Student: The target is acylphosphatase from Dehalococcoides mccartyi.

Target sequence: MHCLRAIVKGKVQGVYFRDFTRTQATRLGLCGYAKNLANGAEVEVVAEGDKDALLEFLDLLRSGPPRAEVKDVETSWETATANYSDFRIKH

Starting nanobody: QLQLVESGGGLVQAGGSMRLSCAASGSISRYIMGWHRQAPGKQRELVAAISSGLPLYDDSVKGRFTISRDNTKNTVYLQMNSLKVEDTAVYYCARGFGGDGESRYWGQGTQVTVSS

Folding the sequences together gives this model.
């Protein structure tokens, strides 16, 4: 079980990015959160689950929802802490 | 249509090193790139993946293999150190992991054979 921490950069706030992320994470059986960062241009995503599901999820983050313009997805990988029971939007 | 061409494989003694290259016919920036391998009689398995930031490695190669990329040359590399007989496989370069419904692109593969 792995943990993906991703910083999604671009036109990614105010475009339903976090809703899109929750929908895809839930479908893939991933737990964690998506949070808009204060700079207006980044979304922090933390997801825990199966390695293959996380890589599929990362492809989806790079695409984003139709109105998003994703410029970069900066990633890091960690051992999962099992701190999450579902995937939530954080405010 | 993207083409991926692996090179650098061959025969190497256990404990040795080898560097694989994957040349893409188009841009690989903004994509997740990966190396997979398939040993005889086994399914193709992920070896390493890289996007922006730190790469992901399979536990069996962690500390021995290093994936890197050069987006200006549209090339991905796999540096393999401390090779073991168990690393013998055909190594494939890939772009994408199927997350957005698009087909993953694969190279033709390059054989790596590690002899004792």
């Amino acid at each position: 079980m792995h943990c993906l921490r991703a910083i999604v950069k671009g036109k990614v706030q105010g475009v339903y990015f976090r809703d899109f992320t929750r929908t895809q994470a839930t479908r893939l059986g991933l737990c964690g959160y998506a949070k808009n960062l204060a700079n207006g241009a980044e979304v922090e995503v933390v997801a825990e689950g199966d390695k293959d599901a996380l890589l599929e999820f990362l492809d989806l983050l790079r695409s984003g929802p139709p109105r998003a313009e994703v410029k970069d997805v900066e990633t890091s990988w960690e051992t999962a802490t099992a701190n999450y029971s579902d995937f939530r939007i954080k405010h | 249509q993207l083409q991926l061409v692996e090179s650098g494989g061959g025969l190497v003694q256990a404990g040795g090193s080898m560097r694989l290259s994957c040349a893409a016919s188009g841009s690989i920036s903004r994509y997740i790139m990966g190396w997979h391998r398939q040993a005889p009689g086994k399914q193709r398995e992920l070896v390493a993946a890289i996007s922006s930031g730190l790469p992901l490695y399979d536990d069996s190669v962690k500390g021995r293999f290093t994936i890197s990329r050069d987006n200006t040359k549209n090339t991905v590399y796999l540096q393999m150190n401390s090779l073991k007989v168990e690393d013998t496989a055909v190594y494939y370069c890939a772009r994408g992991f199927g997350g957005d419904g698009e087909s993953r692109y694969w190279g033709q593969g390059t054989q790596v054979t590690v002899s004792s």

All structures and changes in binding here are computed predictions, not measurements.

The first trial makes S52N and L54A in the binder, numbering each chain sequentially. S52 hydrogen-bonds to target D72, and L54 pairs backbone to backbone with target T75. What happens?

Tutor: The variant ranks higher and becomes the baseline. N52 keeps the bond to target D72 and adds others to R62 and the V73 backbone, while A54's backbone bonds to target W77. Asparagine's longer reach may help, but the substitutions are not tested separately.

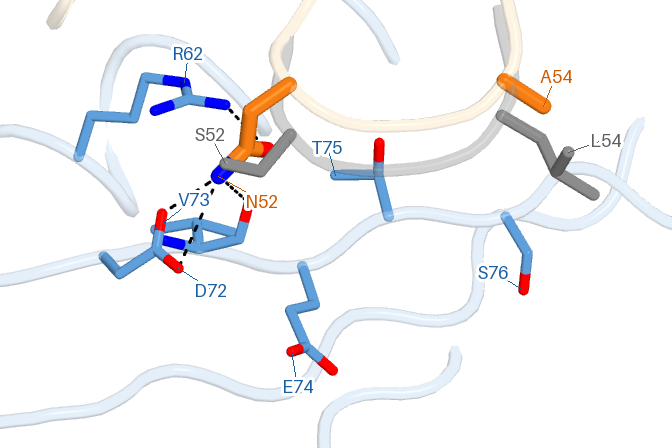
S52N and L54A near target R62, D72, V73 and T75, with old side chains gray, new ones orange and target residues blue. Dashes in these pictures mark polar contacts in a single prediction; some don't hold up in repeat predictions, and the text doesn't count them.

Student: Next come I32T, S51Y and G99S. I32 rests against target L58 and D59, S51 hydrogen-bonds to target T75, and G99's backbone bonds to target D59.

Tutor: The predicted gain is large, and all three carry forward. Y51 lies against target L58, R62 and V73 and hydrogen-bonds to R62. T32 bonds to target D59, and S99 to target E56. The tyrosine ring plausibly covers surface that serine cannot, though this trial alone cannot assign credit.

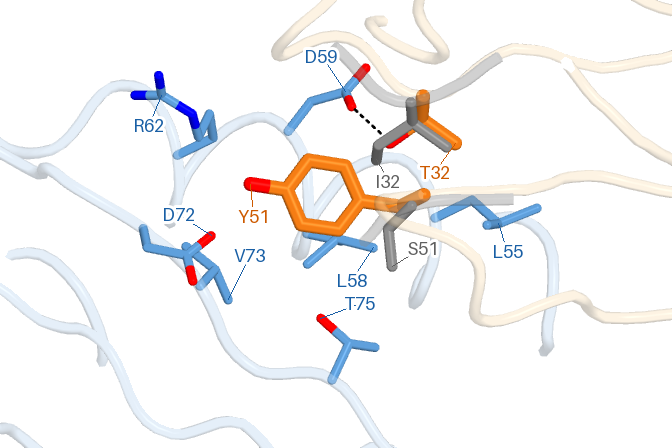
S51Y and I32T among target L58, D59, R62, V73 and T75.

Student: What about R30Y, A49P and N52I? R30 contacts target R62 and the V70 backbone, A49 touches target L55, and N52 bonds to target D72.

Tutor: They rank far lower, so the baseline stays. No reliable pose emerges to show new contacts. Proline might distort the binder's strand, but that is conjecture.

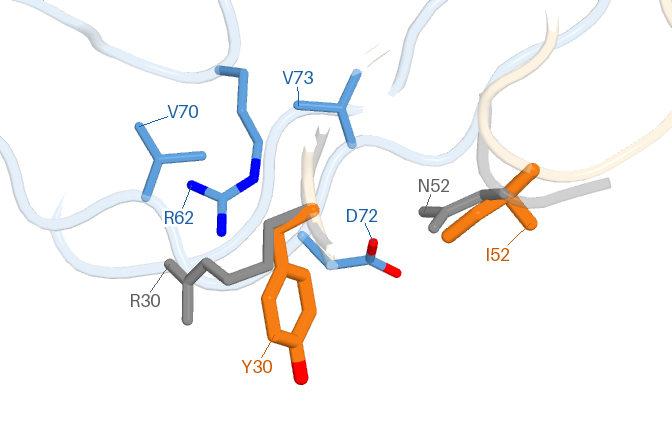
N52I and R30Y laid onto the earlier design's pose, near target R62, V70, D72 and V73.

Student: How do F97R and G98K fare in CDR3? F97 sits against target L55 and bonds through its backbone to target D59, while G98 only grazes target E56 and D59.

Tutor: They bring a large predicted loss. R97 makes little contact, K98's backbone bonds to target S63, and S99 loses a bond to target E56. Despite the acidic surface nearby, positive charges apparently cannot replace the aromatic packing and the backbone bond.

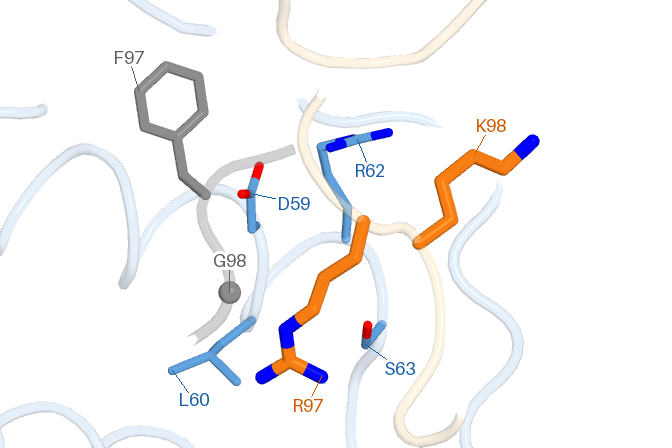
F97R and G98K near target D59, L60, R62 and S63, with the old binder laid onto the new pose.

Student: T32I and S99G restore two starting residues. T32 currently hydrogen-bonds to target D59, and S99 to target E56. What follows?

Tutor: This ranks higher and is the new baseline. I32 packs against target L58 and D59, the backbones of G98 and G99 bond to that same aspartate, and binder Y31 meets target R62. Nonpolar packing and a flexible loop may suit this helix better. The design now differs from the first trial's only by S51Y, which isolates the tyrosine as a large predicted gain.

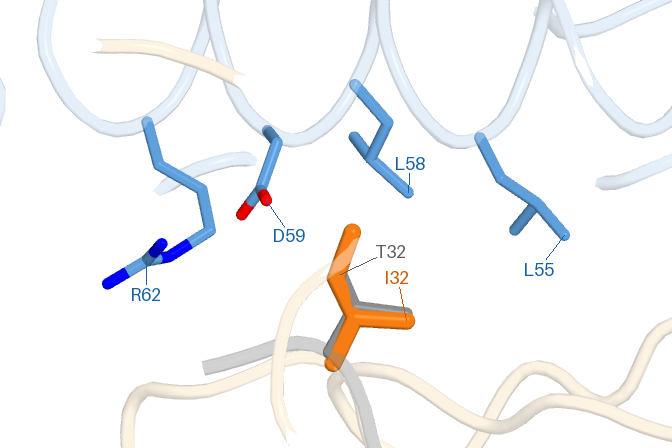
T32I beside target L55, L58, D59 and R62.

Student: And N52G with A54S? N52 bonds to target D72 and the V73 backbone, and A54 touches target T75.

Tutor: The ranking is about level, and the baseline stays. G52 has no stable contact, but S54 hydrogen-bonds to target T75, which Y51 now also touches. Either the asparagine's bonds matter little or the new contacts compensate.

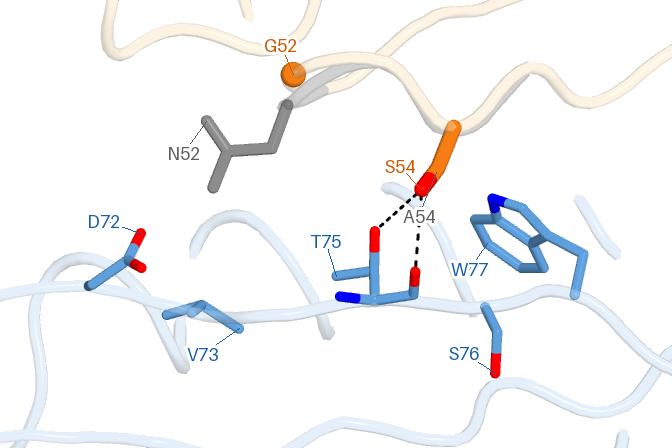
A54S and N52G along target D72, V73, T75 and W77.

Student: Next are L56H and D58E. L56 nestles against target H2, L55 and W77, and D58 forms a salt bridge with target K51.

Tutor: That pair ranks far lower. E58 keeps the salt bridge, while H56 touches target H2, K51 and W77 but no longer L55. A polar ring may suit this largely hydrophobic patch poorly, although the longer acid could also contribute.

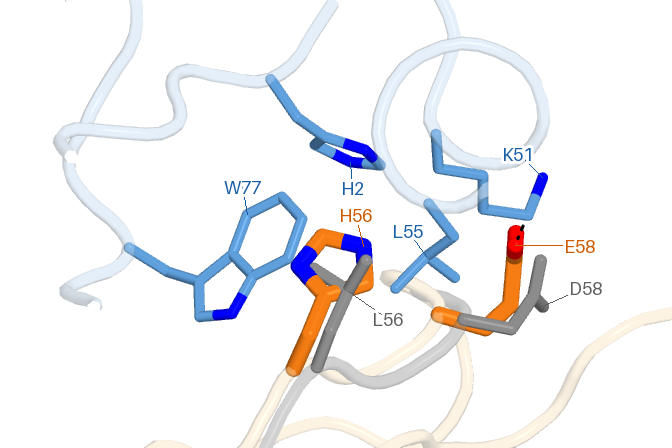
L56H and D58E beside target H2, K51, L55 and W77.

Student: What if that leucine, on the same patch, takes L56M, together with D100H? D100 touches and hydrogen-bonds to target S63.

Tutor: There is little predicted change, and neither is kept. M56 retains target H2, L55 and W77 and adds K51, while H100 only brushes target L60 and S63. A flexible nonpolar chain seems an adequate stand-in for leucine, and the bond to the serine looks dispensable here.

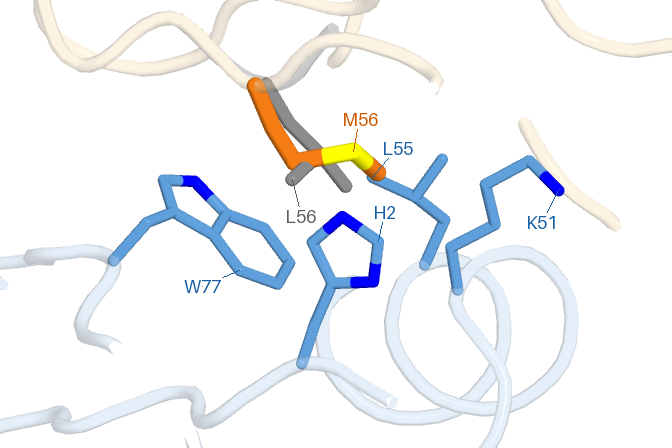
L56M beside target H2, K51, L55 and W77.

Student: How about A54S with G98L? A54 rests on target T75, and G98's backbone bonds to target D59.

Tutor: It roughly ties with the baseline, which stands. S54 hydrogen-bonds to target T75, L98 makes only glancing contact, and positions 98 and 99 lose their backbone bonds to target D59. Those bonds may be expendable, or the serine may offset their loss.

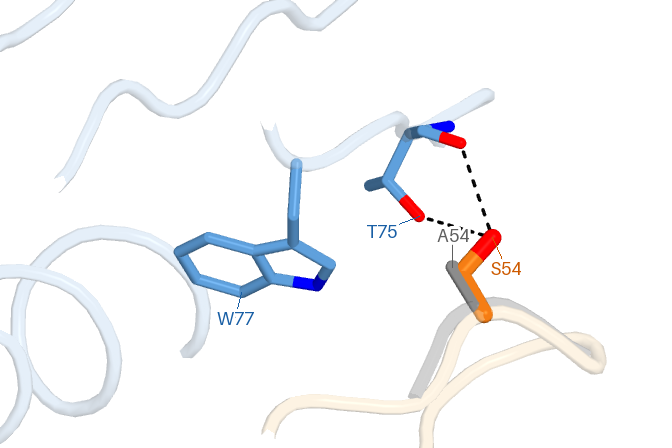
A54S near target T75 and W77.

Student: The next trial pairs Y51D with N52G. Y51 covers target L58, R62 and V73, and N52 bonds to target D72 and V73.

Tutor: The result is a large predicted loss. D51 gains a salt bridge to target R62 and a bond to T75 but leaves V73, and G52 hardly reaches the target. Binder R30 and Y31 also lose contacts with target R62. Since N52G is tolerated alongside A54S, the missing ring is the likelier cause.

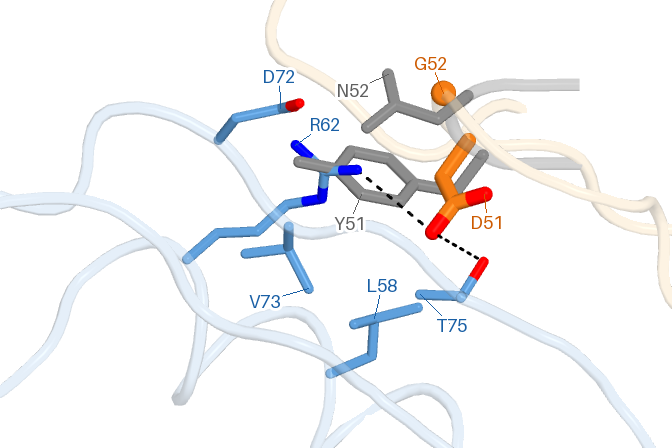
Y51D and N52G among target L58, R62, D72, V73 and T75.

Student: What do G96K and G99F do? G96 just skims target D59, and G99's backbone bonds to it.

Tutor: The design ranks far lower. K96 scarcely touches target L55, and F99 packs against and bonds to target S63. Binder residues 97 to 99 all lose their backbone bonds to target D59, suggesting that the added bulk displaces the loop.

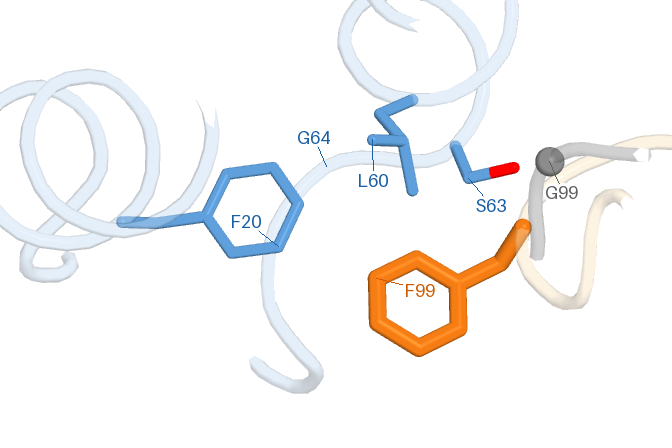
G99F near target F20, L60, S63 and G64, with the old binder laid onto the new pose.

Student: And Y51L with A54I? Y51 lies across target L58, R62 and V73, and A54 meets target T75.

Tutor: A large loss is predicted. L51 holds only target L58, and I54 makes scant contact with target T75 and W77. Hydrophobic character alone seems insufficient, perhaps because leucine lacks the ring's breadth, though the branched isoleucine may share the blame.

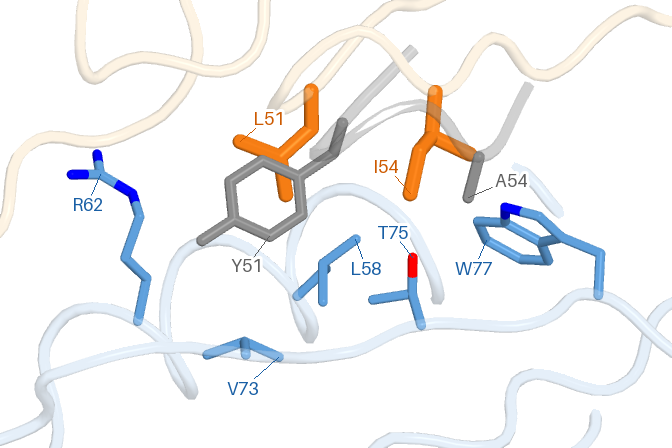
Y51L and A54I near target L58, R62, V73, T75 and W77.

Student: Next are L56W and G99S. L56 contacts target H2, L55 and W77, and G99 has its backbone bond to target D59.

Tutor: This falls far below the baseline, with no trustworthy model of the complex. Serine at 99 is compatible with a defined pose in an earlier baseline, so an oversized tryptophan is the stronger suspect.

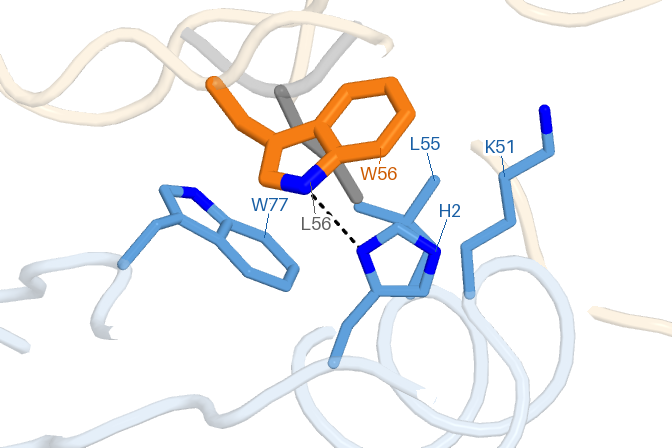
L56W with target H2, K51, L55 and W77.

Student: What about Y51L, N52R and L56I together? On the target, the tyrosine covers L58, R62 and V73, the asparagine bonds to D72 and V73, and the leucine touches H2, L55 and W77.

Tutor: They rank far lower. New salt bridges join R52 to target D72 and binder D100 to target R62, but L51 misses target R62 and I56 misses target L55. D100 also approaches the like-charged target D59. The added ion pairs probably cannot make up for the lost packing.

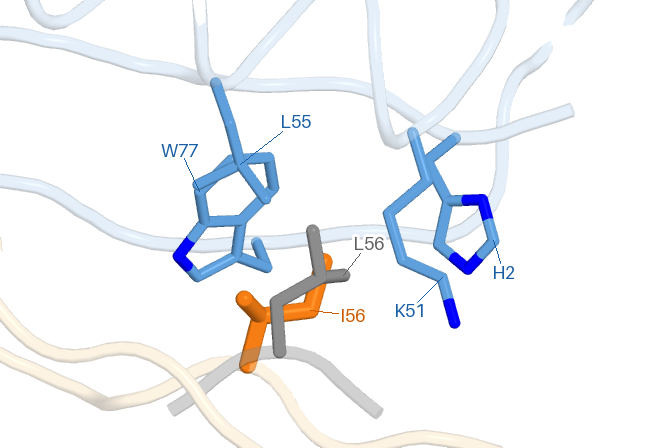
L56I beside target H2, K51, L55 and W77.

Student: Suppose Y51D and N52G come with G98L. Y51 and N52 start from those same contacts, and G98 from its backbone bond to target D59.

Tutor: The predicted loss is large. D51 forms a salt bridge with target R62, G52 barely reaches that residue, and L98 leans on target D59 and L60. The leucine's packing does not rescue the pair, consistent with the ring being hard to replace.

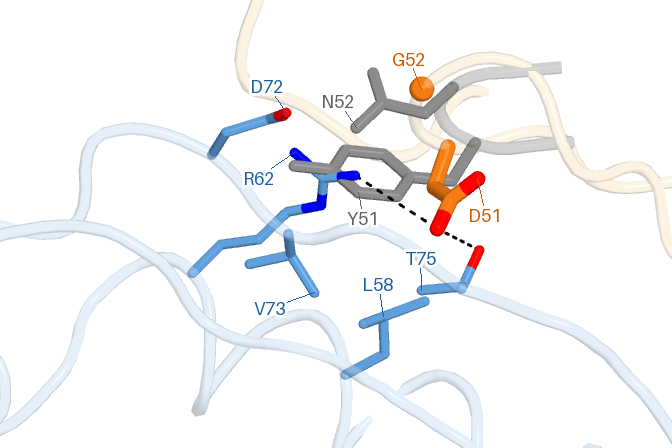
Y51D and N52G near target L58, R62, D72, V73 and T75.

Student: How do D58Q and D100K compare? D58 has the salt bridge to target K51, and D100 bonds to target S63.

Tutor: They rank lower. Both new side chains make only faint contact, although the binder's own D59 now pairs with target K51. Because D100H is tolerated alongside L56M, losing the original salt bridge is a plausible cause, but lysine may carry its own cost.

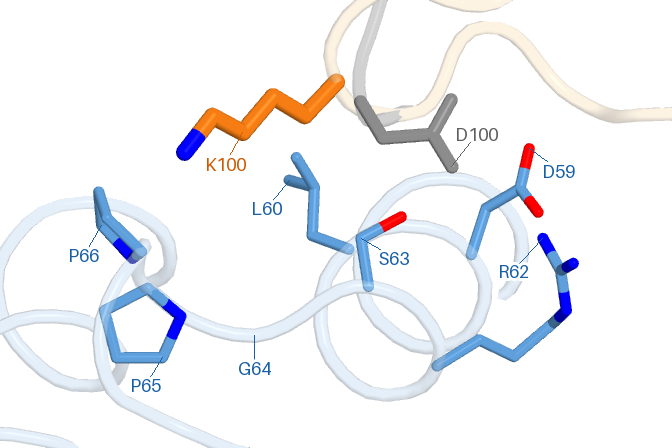
D100K near target L60, S63, G64 and P66.

Student: And L56V, D58G and G96M? L56 sits on target H2, L55 and W77, D58 pairs with target K51, and G96 grazes target D59.

Tutor: Together they give a large predicted loss. The binder cannot be placed with confidence, so contacts offer no explanation. Shortening two neighboring interface side chains may simply remove too much support.

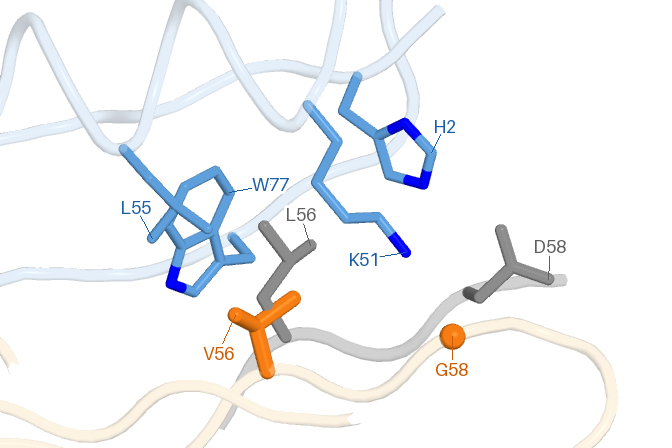
L56V and D58G with target H2, K51, L55 and W77.

Student: Which design ranks highest overall?

Tutor: The baseline from the fifth trial, carrying S51Y, S52N and L54A. It ranks far above the start, and its interface is predicted with confidence.

Its sequence: QLQLVESGGGLVQAGGSMRLSCAASGSISRYIMGWHRQAPGKQRELVAAIYNGAPLYDDSVKGRFTISRDNTKNTVYLQMNSLKVEDTAVYYCARGFGGDGESRYWGQGTQVTVSS

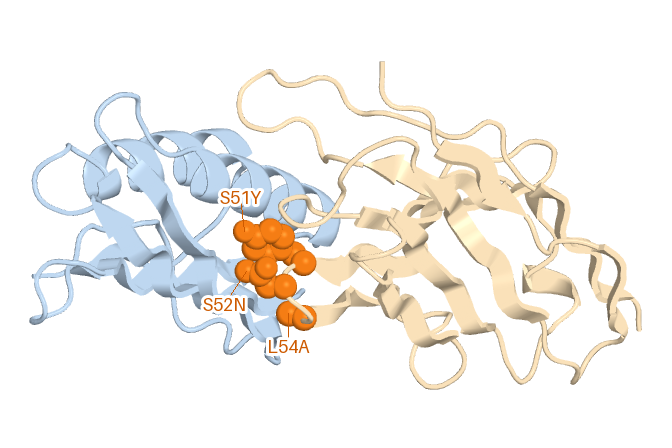
The whole final complex, with the target pale blue, the binder pale orange and side chains that differ from the start as orange spheres.

Student: So what does this target want from a binder?

Tutor: Most clearly, the predictions favor tyrosine at binder position 51, spread over target L58, R62 and V73. Every variant with aspartate or leucine there ranks far lower, even with new salt bridges.

The other preferences are inferred from combined substitutions. The predictions favor leucine or methionine at 56, reaching target L55 and W77, and aspartate at 58, facing target K51. They also favor isoleucine at 32 against target L58, and phenylalanine at 97 against target L55, within a glycine-rich loop whose backbone bonds to target D59. Positions 52, 54 and 100 allow some latitude, with alanine or serine suiting 54.

The changes to avoid are those that give up this packing for charge, put aromatic or beta-branched side chains at 56, or crowd CDR3 so that the backbone of residue 97 lets go of target D59.